The starting design was a 113-residue nanobody that sat against a loop-rich face of the MmcQ/YjbR family DNA-binding protein from Stomatobaculum longum. Every structure here, and every verdict on whether binding rose, fell or held, was computed rather than measured.

The target sequence was: MTRQELFVLAQQKYGTAPEYPWQDDNAVLRRKDNEKWYAVVLKVAASKLGLTETGEIELLNVKCDPVLLASLRTQAGYFPAYHMNKEKWLSVCLGAPALDAAIADLLALSYELTGPKKRG

The nanobody began as: QVQLVESGGGLVQPGRSLRLSCAASGYNLRLVDMAWYRQAPGKQRELVASIDTRGSTDYADSVKGRFTISRDNGKNTVYLQMNSLKPEDTAVYYCNVSETTYWGQGTQVTVSS

Structure prediction before any mutation:
Amino acid sequence: MTRQELFVLAQQKYGTAPEYPWQDDNAVLRRKDNEKWYAVVLKVAASKLGLTETGEIELLNVKCDPVLLASLRTQAGYFPAYHMNKEKWLSVCLGAPALDAAIADLLALSYELTGPKKRG
Amino acid sequence: QVQLVESGGGLVQPGRSLRLSCAASGYNLRLVDMAWYRQAPGKQRELVASIDTRGSTDYADSVKGRFTISRDNGKNTVYLQMNSLKPEDTAVYYCNVSETTYWGQGTQVTVSS
């Protein structure tokens, strides 16, 4: 799933468009109702992820529950969250079609978890 | 490129007030939730106050009624008004973009007679 495909999916499912808090290509998707970030798209140097390839990789950060997060972050294409709190967020690699279904599910979970807070 | 800078700390007597500022650069502050944390020597960093993009606030029990967080998006700045200061408020105060690892360098607040 590419960044563009992700943004099309988010627009179709949630009616949201990407926004850019850092004045670069790094993007966020926010819920319309409470403006909470449910997805963060970052360009990251592959070397910062411990990979041997050169250039940049696009990561999707999503909010994830602790059990699923612990299970997934050890699997191929997943990383401890980059620039987000690693206890609540997970990074998944964009650009790999094999992850399309997982990304769609994780995006939906993150949208659900970022809804109106249950406790103040 | 991106930076958070706290200021306004200092030494004050109990019962006095301070106003902390957090200047953000490289951010559109309209899009981010912000928080103040503090860390006293030998203690864990604790959440003090948070403010979301719509101005909704939340506070630690220990500071409710005494501290007020606010934001000025036009100046790209977040504030912490600290009234009725106590010795227990002595700490380094940090601002943070909520949910992220983006932190300021901190400003020292010391409340002592």

With each chain numbered sequentially, not by an antibody scheme, CDR1 lay across the target's Pro21, Trp22 and Trp37. CDR2 met its Glu35 and Lys36, while CDR3 ran along His83 to Asn85 and reached Lys63 and Trp89. Each variant was built on the best design so far, the parent sequence.

We began with threonine in place of Asp52, which had a salt bridge to the target's Lys36, and phenylalanine in place of Tyr102, which lay against its Trp22 and His83 and hydrogen-bonded to the latter. With both applied, binding was predicted to strengthen, and this became the parent sequence. Thr52 only grazed Lys36, while Phe102 kept both ring contacts without the hydrogen bond. Those polar interactions may not have repaid the cost of shedding water, but neither substitution could be credited alone.

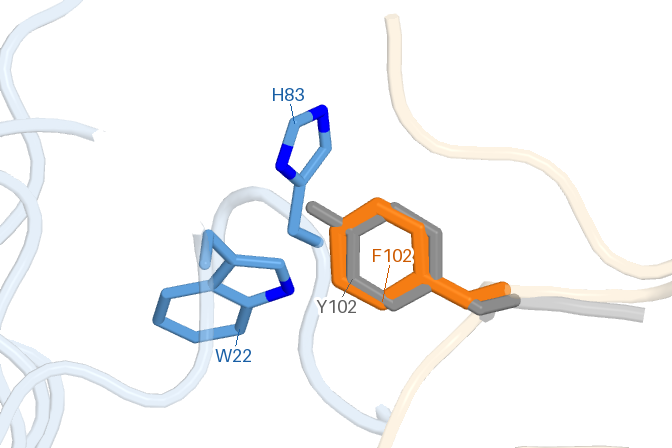
Phenylalanine (orange) in place of Tyr102 (gray), with the target's Trp22 and His83 (blue). These views use one predicted model apiece and draw its polar contacts as dashes; the text follows the consensus of the predictions, so the two can differ.

Next came isoleucine in place of Tyr27, a CDR1 residue resting on the target's Trp22. Our model suggested that this enhanced recognition, and it was carried forward. Ile27 touched the target's Pro21 as well as Trp22, although the binder's Val2 lost its contact with Trp22. The branched hydrocarbon probably fitted this nonpolar patch better than the flat ring had.

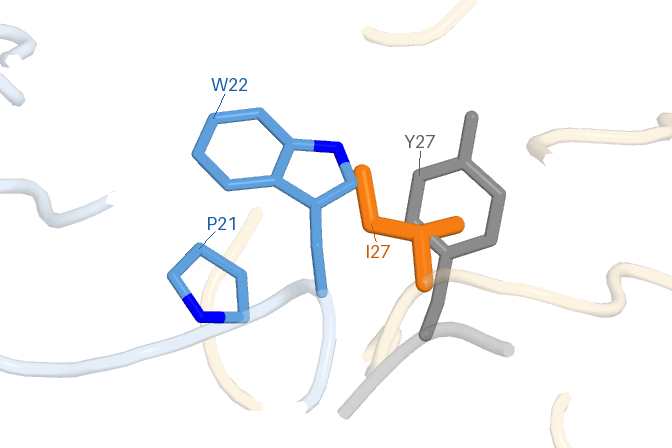
Isoleucine in place of Tyr27, beside the target's Pro21 and Trp22.

Another variant put serine in place of Ile27, on that patch; histidine in place of Arg30, which brushed the target's own Arg30; and phenylalanine in place of Arg54, by now salt-bridged to the target's Glu35 and hydrogen-bonded to its Lys32 and Asp33 backbone. It was predicted to perform far worse than the parent sequence. Ser27 hardly reached the patch, His30 found no lasting partner, and Phe54 merely leaned on Glu35. Losing nonpolar and charged contacts together probably outweighed a new contact between the binder's Thr100 and the target's Trp37.

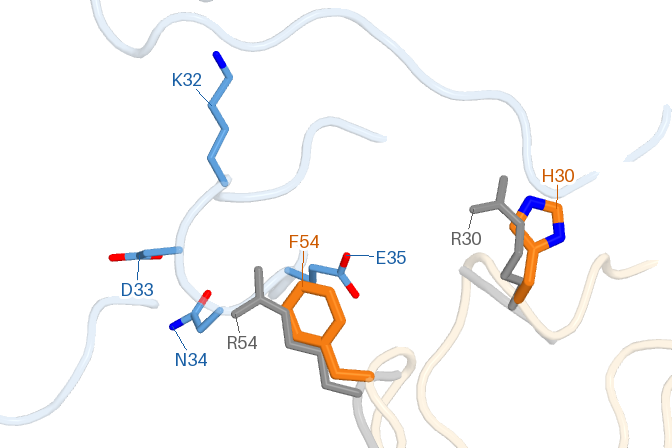
Phenylalanine in place of Arg54 and histidine in place of Arg30, with the target's Lys32 to Glu35.

Serine in place of Ile27 was also combined with two CDR3 substitutions, arginine in place of Glu99 and leucine in place of Thr101. Glu99 had a salt bridge to the target's Lys63 and hydrogen bonds to its Trp89 and Asn85, while Thr101 bonded to its His83 backbone. The expected result was a far looser binder, which could not be placed reliably on the target. Arginine might have repelled Lys63, but there were no dependable contacts to check.

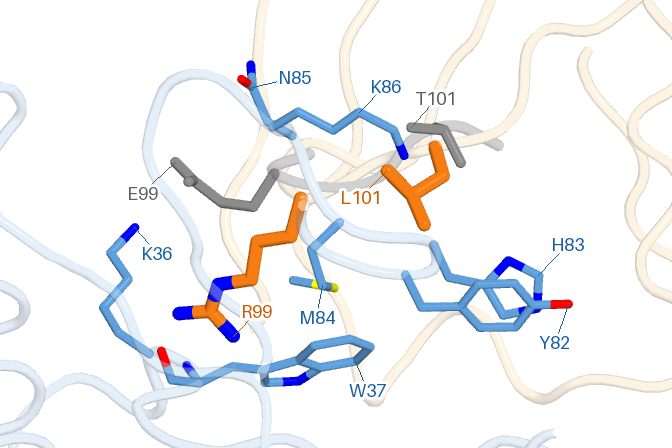
Arginine in place of Glu99 and leucine in place of Thr101, overlaid on the parent's pose, with target residues including Trp37 and Tyr82 to Lys86.

In CDR1 came leucine in place of Ile27 and leucine in place of Asn28. Both old residues touched the target's Pro21, Asn28 also through a hydrogen bond between backbones. The modelled complex was about as tight as before, and the parent sequence stayed. Leu27 covered the same patch, while Leu28 kept the backbone bond and added the target's Gln23, with no evident net benefit.

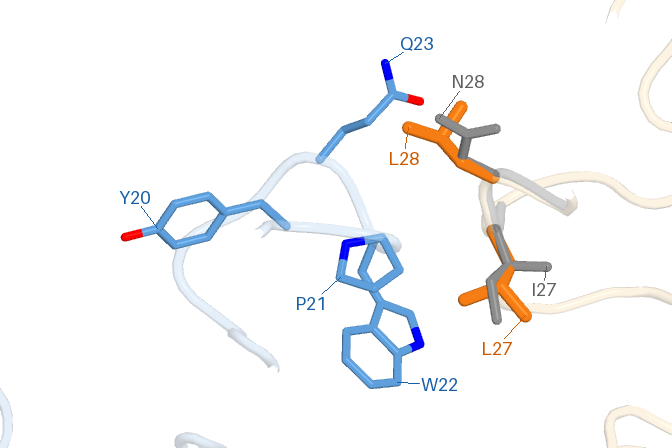
Leucines in place of Ile27 and Asn28, with the target's Tyr20 to Gln23.

Then came tyrosine in place of Val32, which rested on the target's Trp37; glutamate in place of Thr52, near its Lys36; and glutamate in place of Phe102, against its Trp22 and His83. With these applied, binding was predicted to weaken greatly. No trustworthy arrangement emerged, so crowding at Trp37 and a charge on a nonpolar surface remained only possible causes.

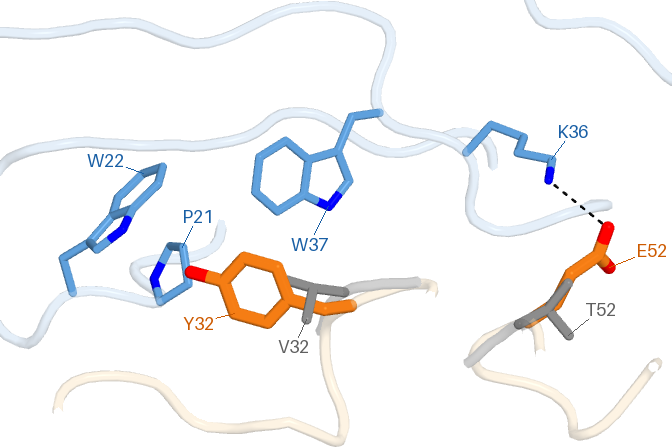
Tyrosine in place of Val32 and glutamate in place of Thr52, with the target's Pro21, Trp22, Lys36 and Trp37.

Isoleucine in place of Glu99, the partner of the target's Lys63, Asn85 and Trp89, was tried alone. Our model suggested that it severely hindered recognition. Ile99 kept the backbone bond to Asn85 and nestled against the target's Trp37, Met84 and Trp89, but the salt bridge and the Trp89 hydrogen bond vanished, and the binder's Thr100 left Met84. Added nonpolar contact apparently could not replace a well-placed carboxylate.

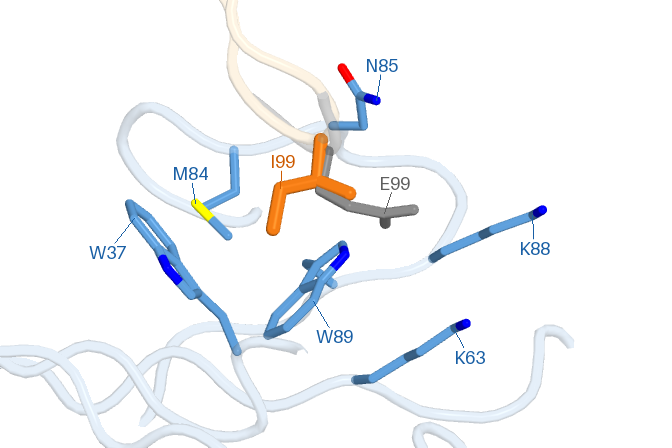
Isoleucine in place of Glu99, with the target's Trp37, Lys63, Met84, Asn85 and Trp89.

The next variant had phenylalanine in place of Leu31, which lay on the target's Glu19 and Pro21, with glycine in place of Thr53 and glutamine in place of Arg54, both partners of its Glu35. Its computed performance fell far below the parent's. Phe31 preserved leucine's contacts, but Gly53 held nothing, and Gln54 hydrogen-bonded to Glu35 without arginine's salt bridge or backbone bonds. That made CDR2 the likelier source of the loss.

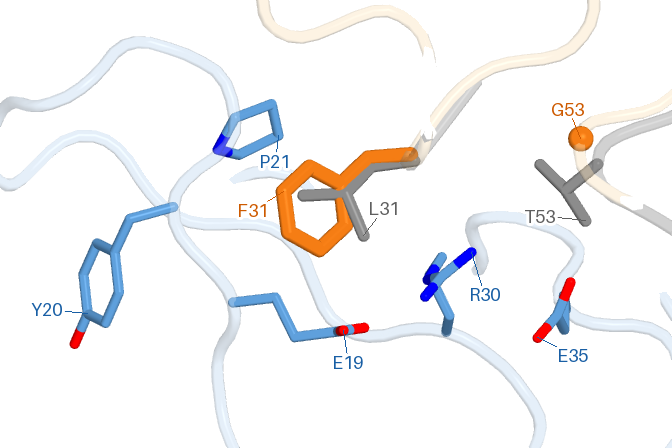
Phenylalanine in place of Leu31 and glycine in place of Thr53, with the target's Glu19, Pro21, Arg30 and Glu35.

Isoleucine in place of that same Leu31 came with tyrosine in place of Gly26, at the edge of the target's Pro21 and Trp22, and aspartate in place of Thr100, which touched its Met84. Together they were expected to make a much looser binder. Without a reliable bound structure the cause stayed open, though a charge beside methionine could have been costly.

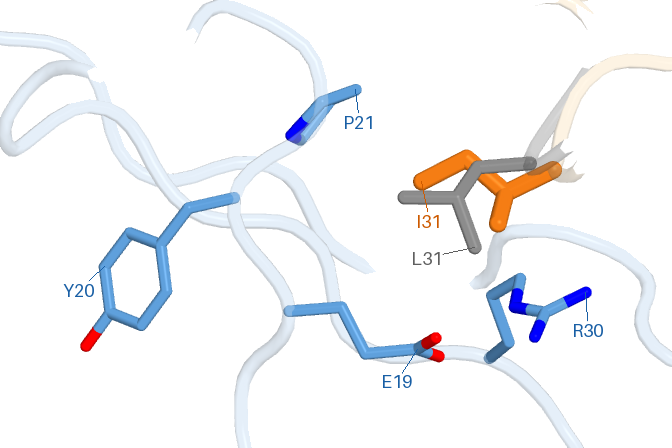
Isoleucine in place of Leu31, with the target's Glu19, Tyr20, Pro21 and Arg30.

Asparagine in place of Arg54 and serine in place of Thr100 shortened side chains that met the target's Glu35 and Met84, respectively. The predicted complex was far looser. Both new residues only skimmed the surface, and the binder's Phe102 came away from the target's Trp22. Polarity without sufficient reach seemed inadequate.

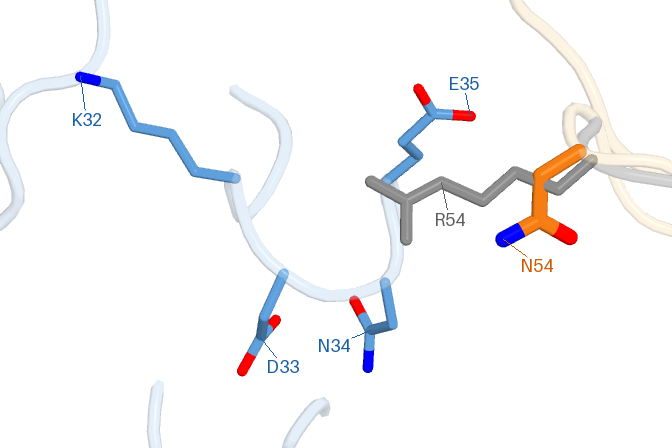
Asparagine in place of Arg54, with the target's Lys32 to Glu35.

We then saw alanine in place of Leu31, on the target's Glu19 and Pro21; aspartate in place of Glu99, paired with its Lys63; and tyrosine in place of Phe102, on its Trp22 and His83. With these applied, binding was expected to weaken sharply. Ala31 retained only a backbone bond to the target's Trp37, while Tyr102 added a hydrogen bond to Trp22. Asp99 lost both the salt bridge and the hydrogen bond to the target's Trp89, probably because it carried the same charge one carbon short.

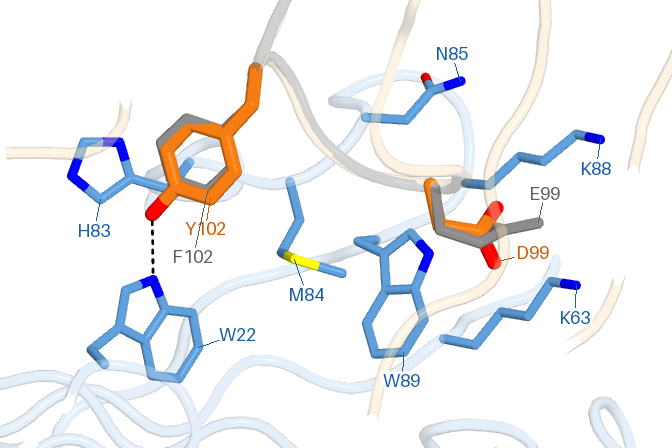
Aspartate in place of Glu99 and tyrosine in place of Phe102, with the target's Trp22, Lys63, His83 and Trp89.

Tyrosine in place of Phe102 recurred with serine in place of Thr101, both old residues lying against the target's His83. Our model suggested essentially unchanged recognition, so the parent sequence remained. Ser101 lost its packing but kept its hydrogen bonds to the His83 backbone, and Tyr102 kept both ring contacts and again bonded to the target's Trp22. Backbone pairing and an aromatic ring appeared to suffice.

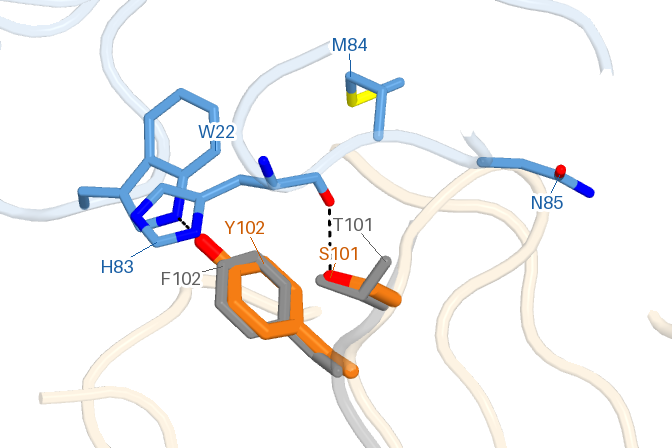
Serine in place of Thr101 and tyrosine in place of Phe102, with the target's Trp22 and His83 to Asn85.

Alanine in place of Gly26, which skirted the target's Pro21 and Trp22, was paired with serine in place of the binder's Asp33, salt-bridged to the target's Lys36. This variant was predicted to perform worse. Ala26 stayed peripheral and Ser33 had no stable contact, so the missing charge pair was the likelier cause.

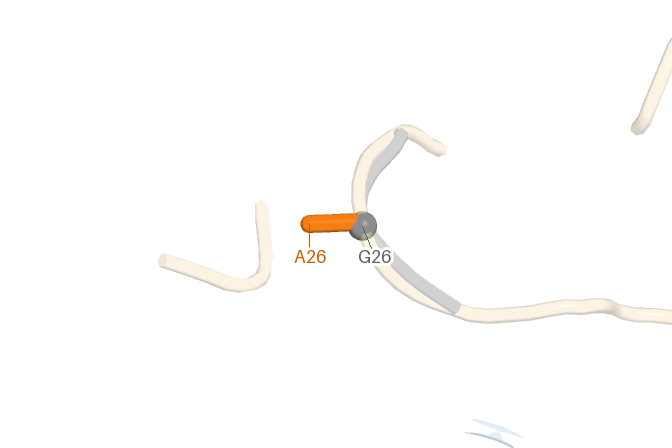
Alanine in place of Gly26, with no target residue near enough to draw.

Next were isoleucine in place of Arg54, the partner of the target's Glu35, and, at its His83, proline in place of Thr101 and tyrosine in place of Phe102. The prediction was a looser binder. Ile54 and Pro101 touched the target without their predecessors' polar bonds, Tyr102 traded packing for hydrogen bonds, and the binder's Glu99 no longer packed against the target's Trp89. Proline's lack of a backbone NH and isoleucine's lack of charge could both have contributed.

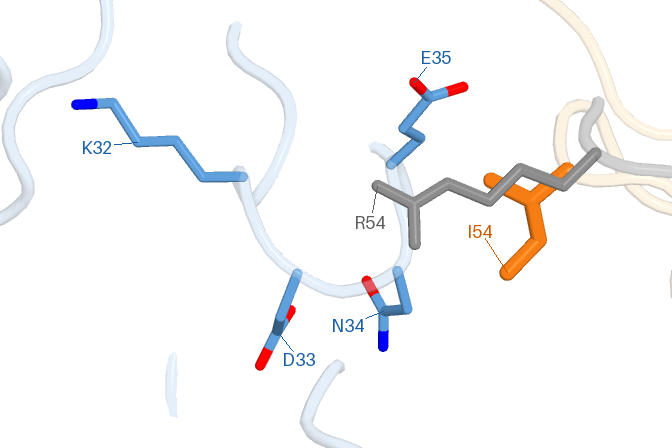
Isoleucine in place of Arg54, with the target's Lys32 to Glu35.

Tyrosine in place of Gly26 and serine in place of Arg30, both at the interface's fringe, accompanied leucine in place of Glu99, the partner of the target's Lys63. The computed complex was far looser, with no settled geometry. Leucine could not have formed the salt bridge, echoing isoleucine there, though the other substitutions may have contributed.

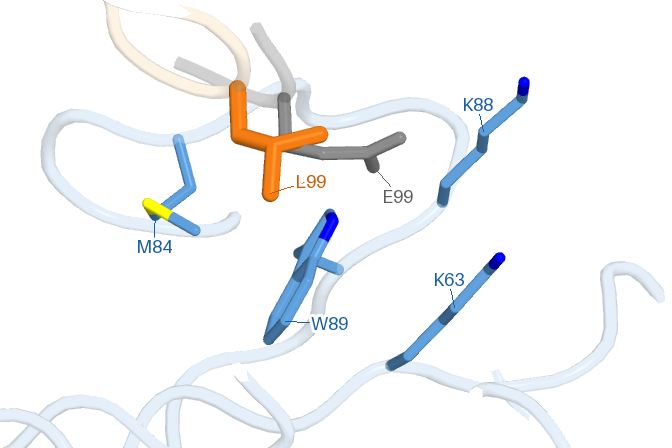
Leucine in place of Glu99, with the target's Lys63, Met84, Lys88 and Trp89.

Leucine in place of Ile27 and asparagine in place of Phe102 changed two residues resting on the target's Trp22. With both applied, binding was predicted to weaken. Leu27 now touched only the target's Pro21, and Asn102 scarcely reached Trp22. Since Leu27 had been tolerated earlier, suspicion fell on the missing aromatic ring.

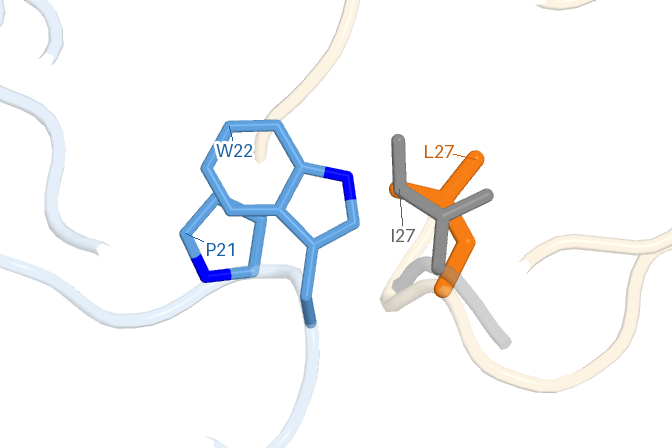
Leucine in place of Ile27, with the target's Pro21 and Trp22.

Tyrosine in place of Leu31, which lay on the target's Glu19 and Pro21 and bonded through its backbone to Trp37, was tried alone. Our model suggested no real effect on recognition, and the parent sequence stayed. Tyr31 kept those contacts and added the target's Arg30, while the binder's Phe102 lost the target's Trp22, perhaps an even trade.

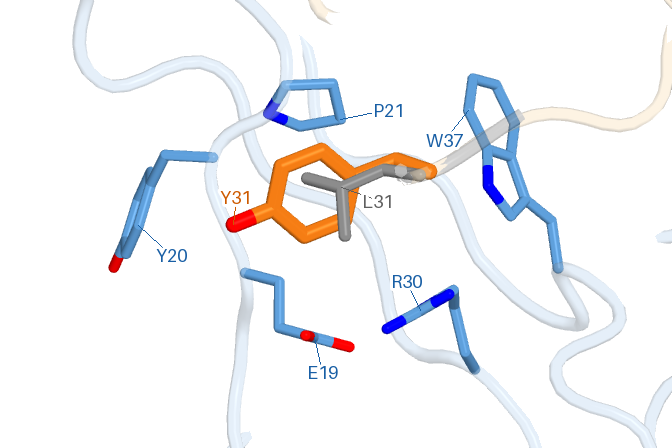
Tyrosine in place of Leu31, with the target's Glu19, Pro21, Arg30 and Trp37.

Tyrosine in place of Leu31 was then joined by serine in place of Val32, on the target's Trp37, and glutamate in place of Thr101, on its His83. This variant was predicted to outperform the parent sequence, and all three substitutions were kept. Tyr31 and Ser32 preserved their predecessors' contacts, and the binder's Thr100 gained Trp37. Glu101 gave up threonine's side-chain hydrogen bond but kept the backbone pairing, touched the target's Met84 and formed a salt bridge with its Lys86. That charge pair was a plausible contributor, though it was never tested alone.

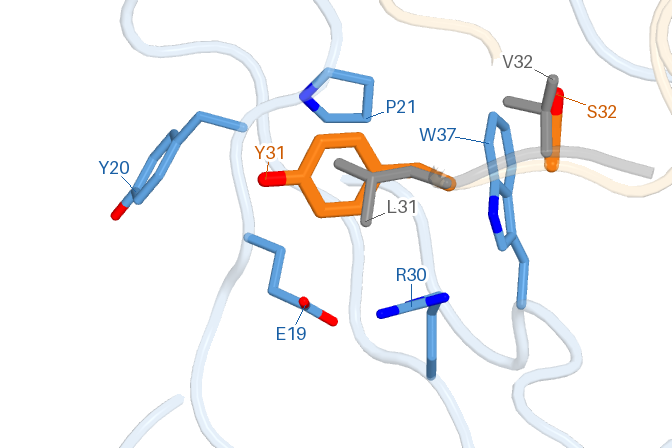
Tyrosine in place of Leu31 and serine in place of Val32, with the target's Glu19, Pro21, Arg30 and Trp37.

That variant was the best overall. Carrying Ile27, Tyr31, Ser32, Thr52, Glu101 and Phe102, it had a confidently modelled interface and was predicted to bind far better than the starting design.

Its sequence was: QVQLVESGGGLVQPGRSLRLSCAASGINLRYSDMAWYRQAPGKQRELVASITTRGSTDYADSVKGRFTISRDNGKNTVYLQMNSLKPEDTAVYYCNVSETEFWGQGTQVTVSS

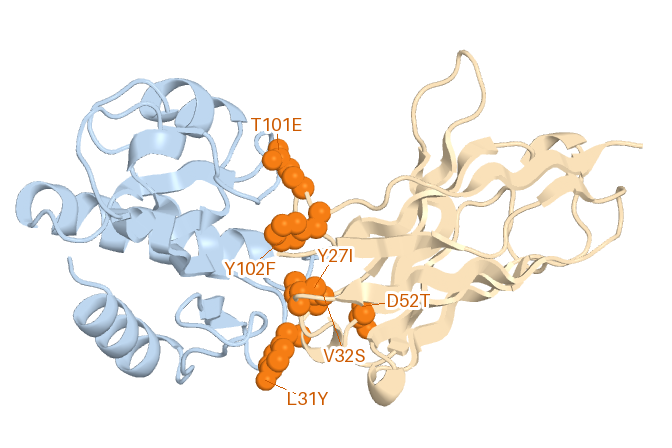
The whole final complex, with the target pale blue, the binder pale orange and side chains that differ from the start as orange spheres.

So what did this target want? Most clearly, the predictions favored glutamate at binder position 99, long enough to engage the target's Lys63 and Trp89. Nearby, they favored Thr100 against the target's Met84, and a residue at 101 able to pair with its His83 backbone, with glutamate also reaching its Lys86. At the charged loop, they favored the binder's Thr53 and Arg54 on the target's Glu35, and the binder's Asp33 on the target's Lys36, while the acid at 52 was dispensable.

Around the target's Pro21 and Trp22, they favored a branched hydrocarbon at binder position 27 and accepted leucine or tyrosine at 31. They also favored an aromatic ring at 102, although in the best design it rested only on the target's His83. What they argued against was replacing Glu99 and, on the less direct evidence of combined substitutions, removing the binder's charges at 33 or 54, putting proline at 101, or placing small polar or acidic side chains where Ile27 and Phe102 sat.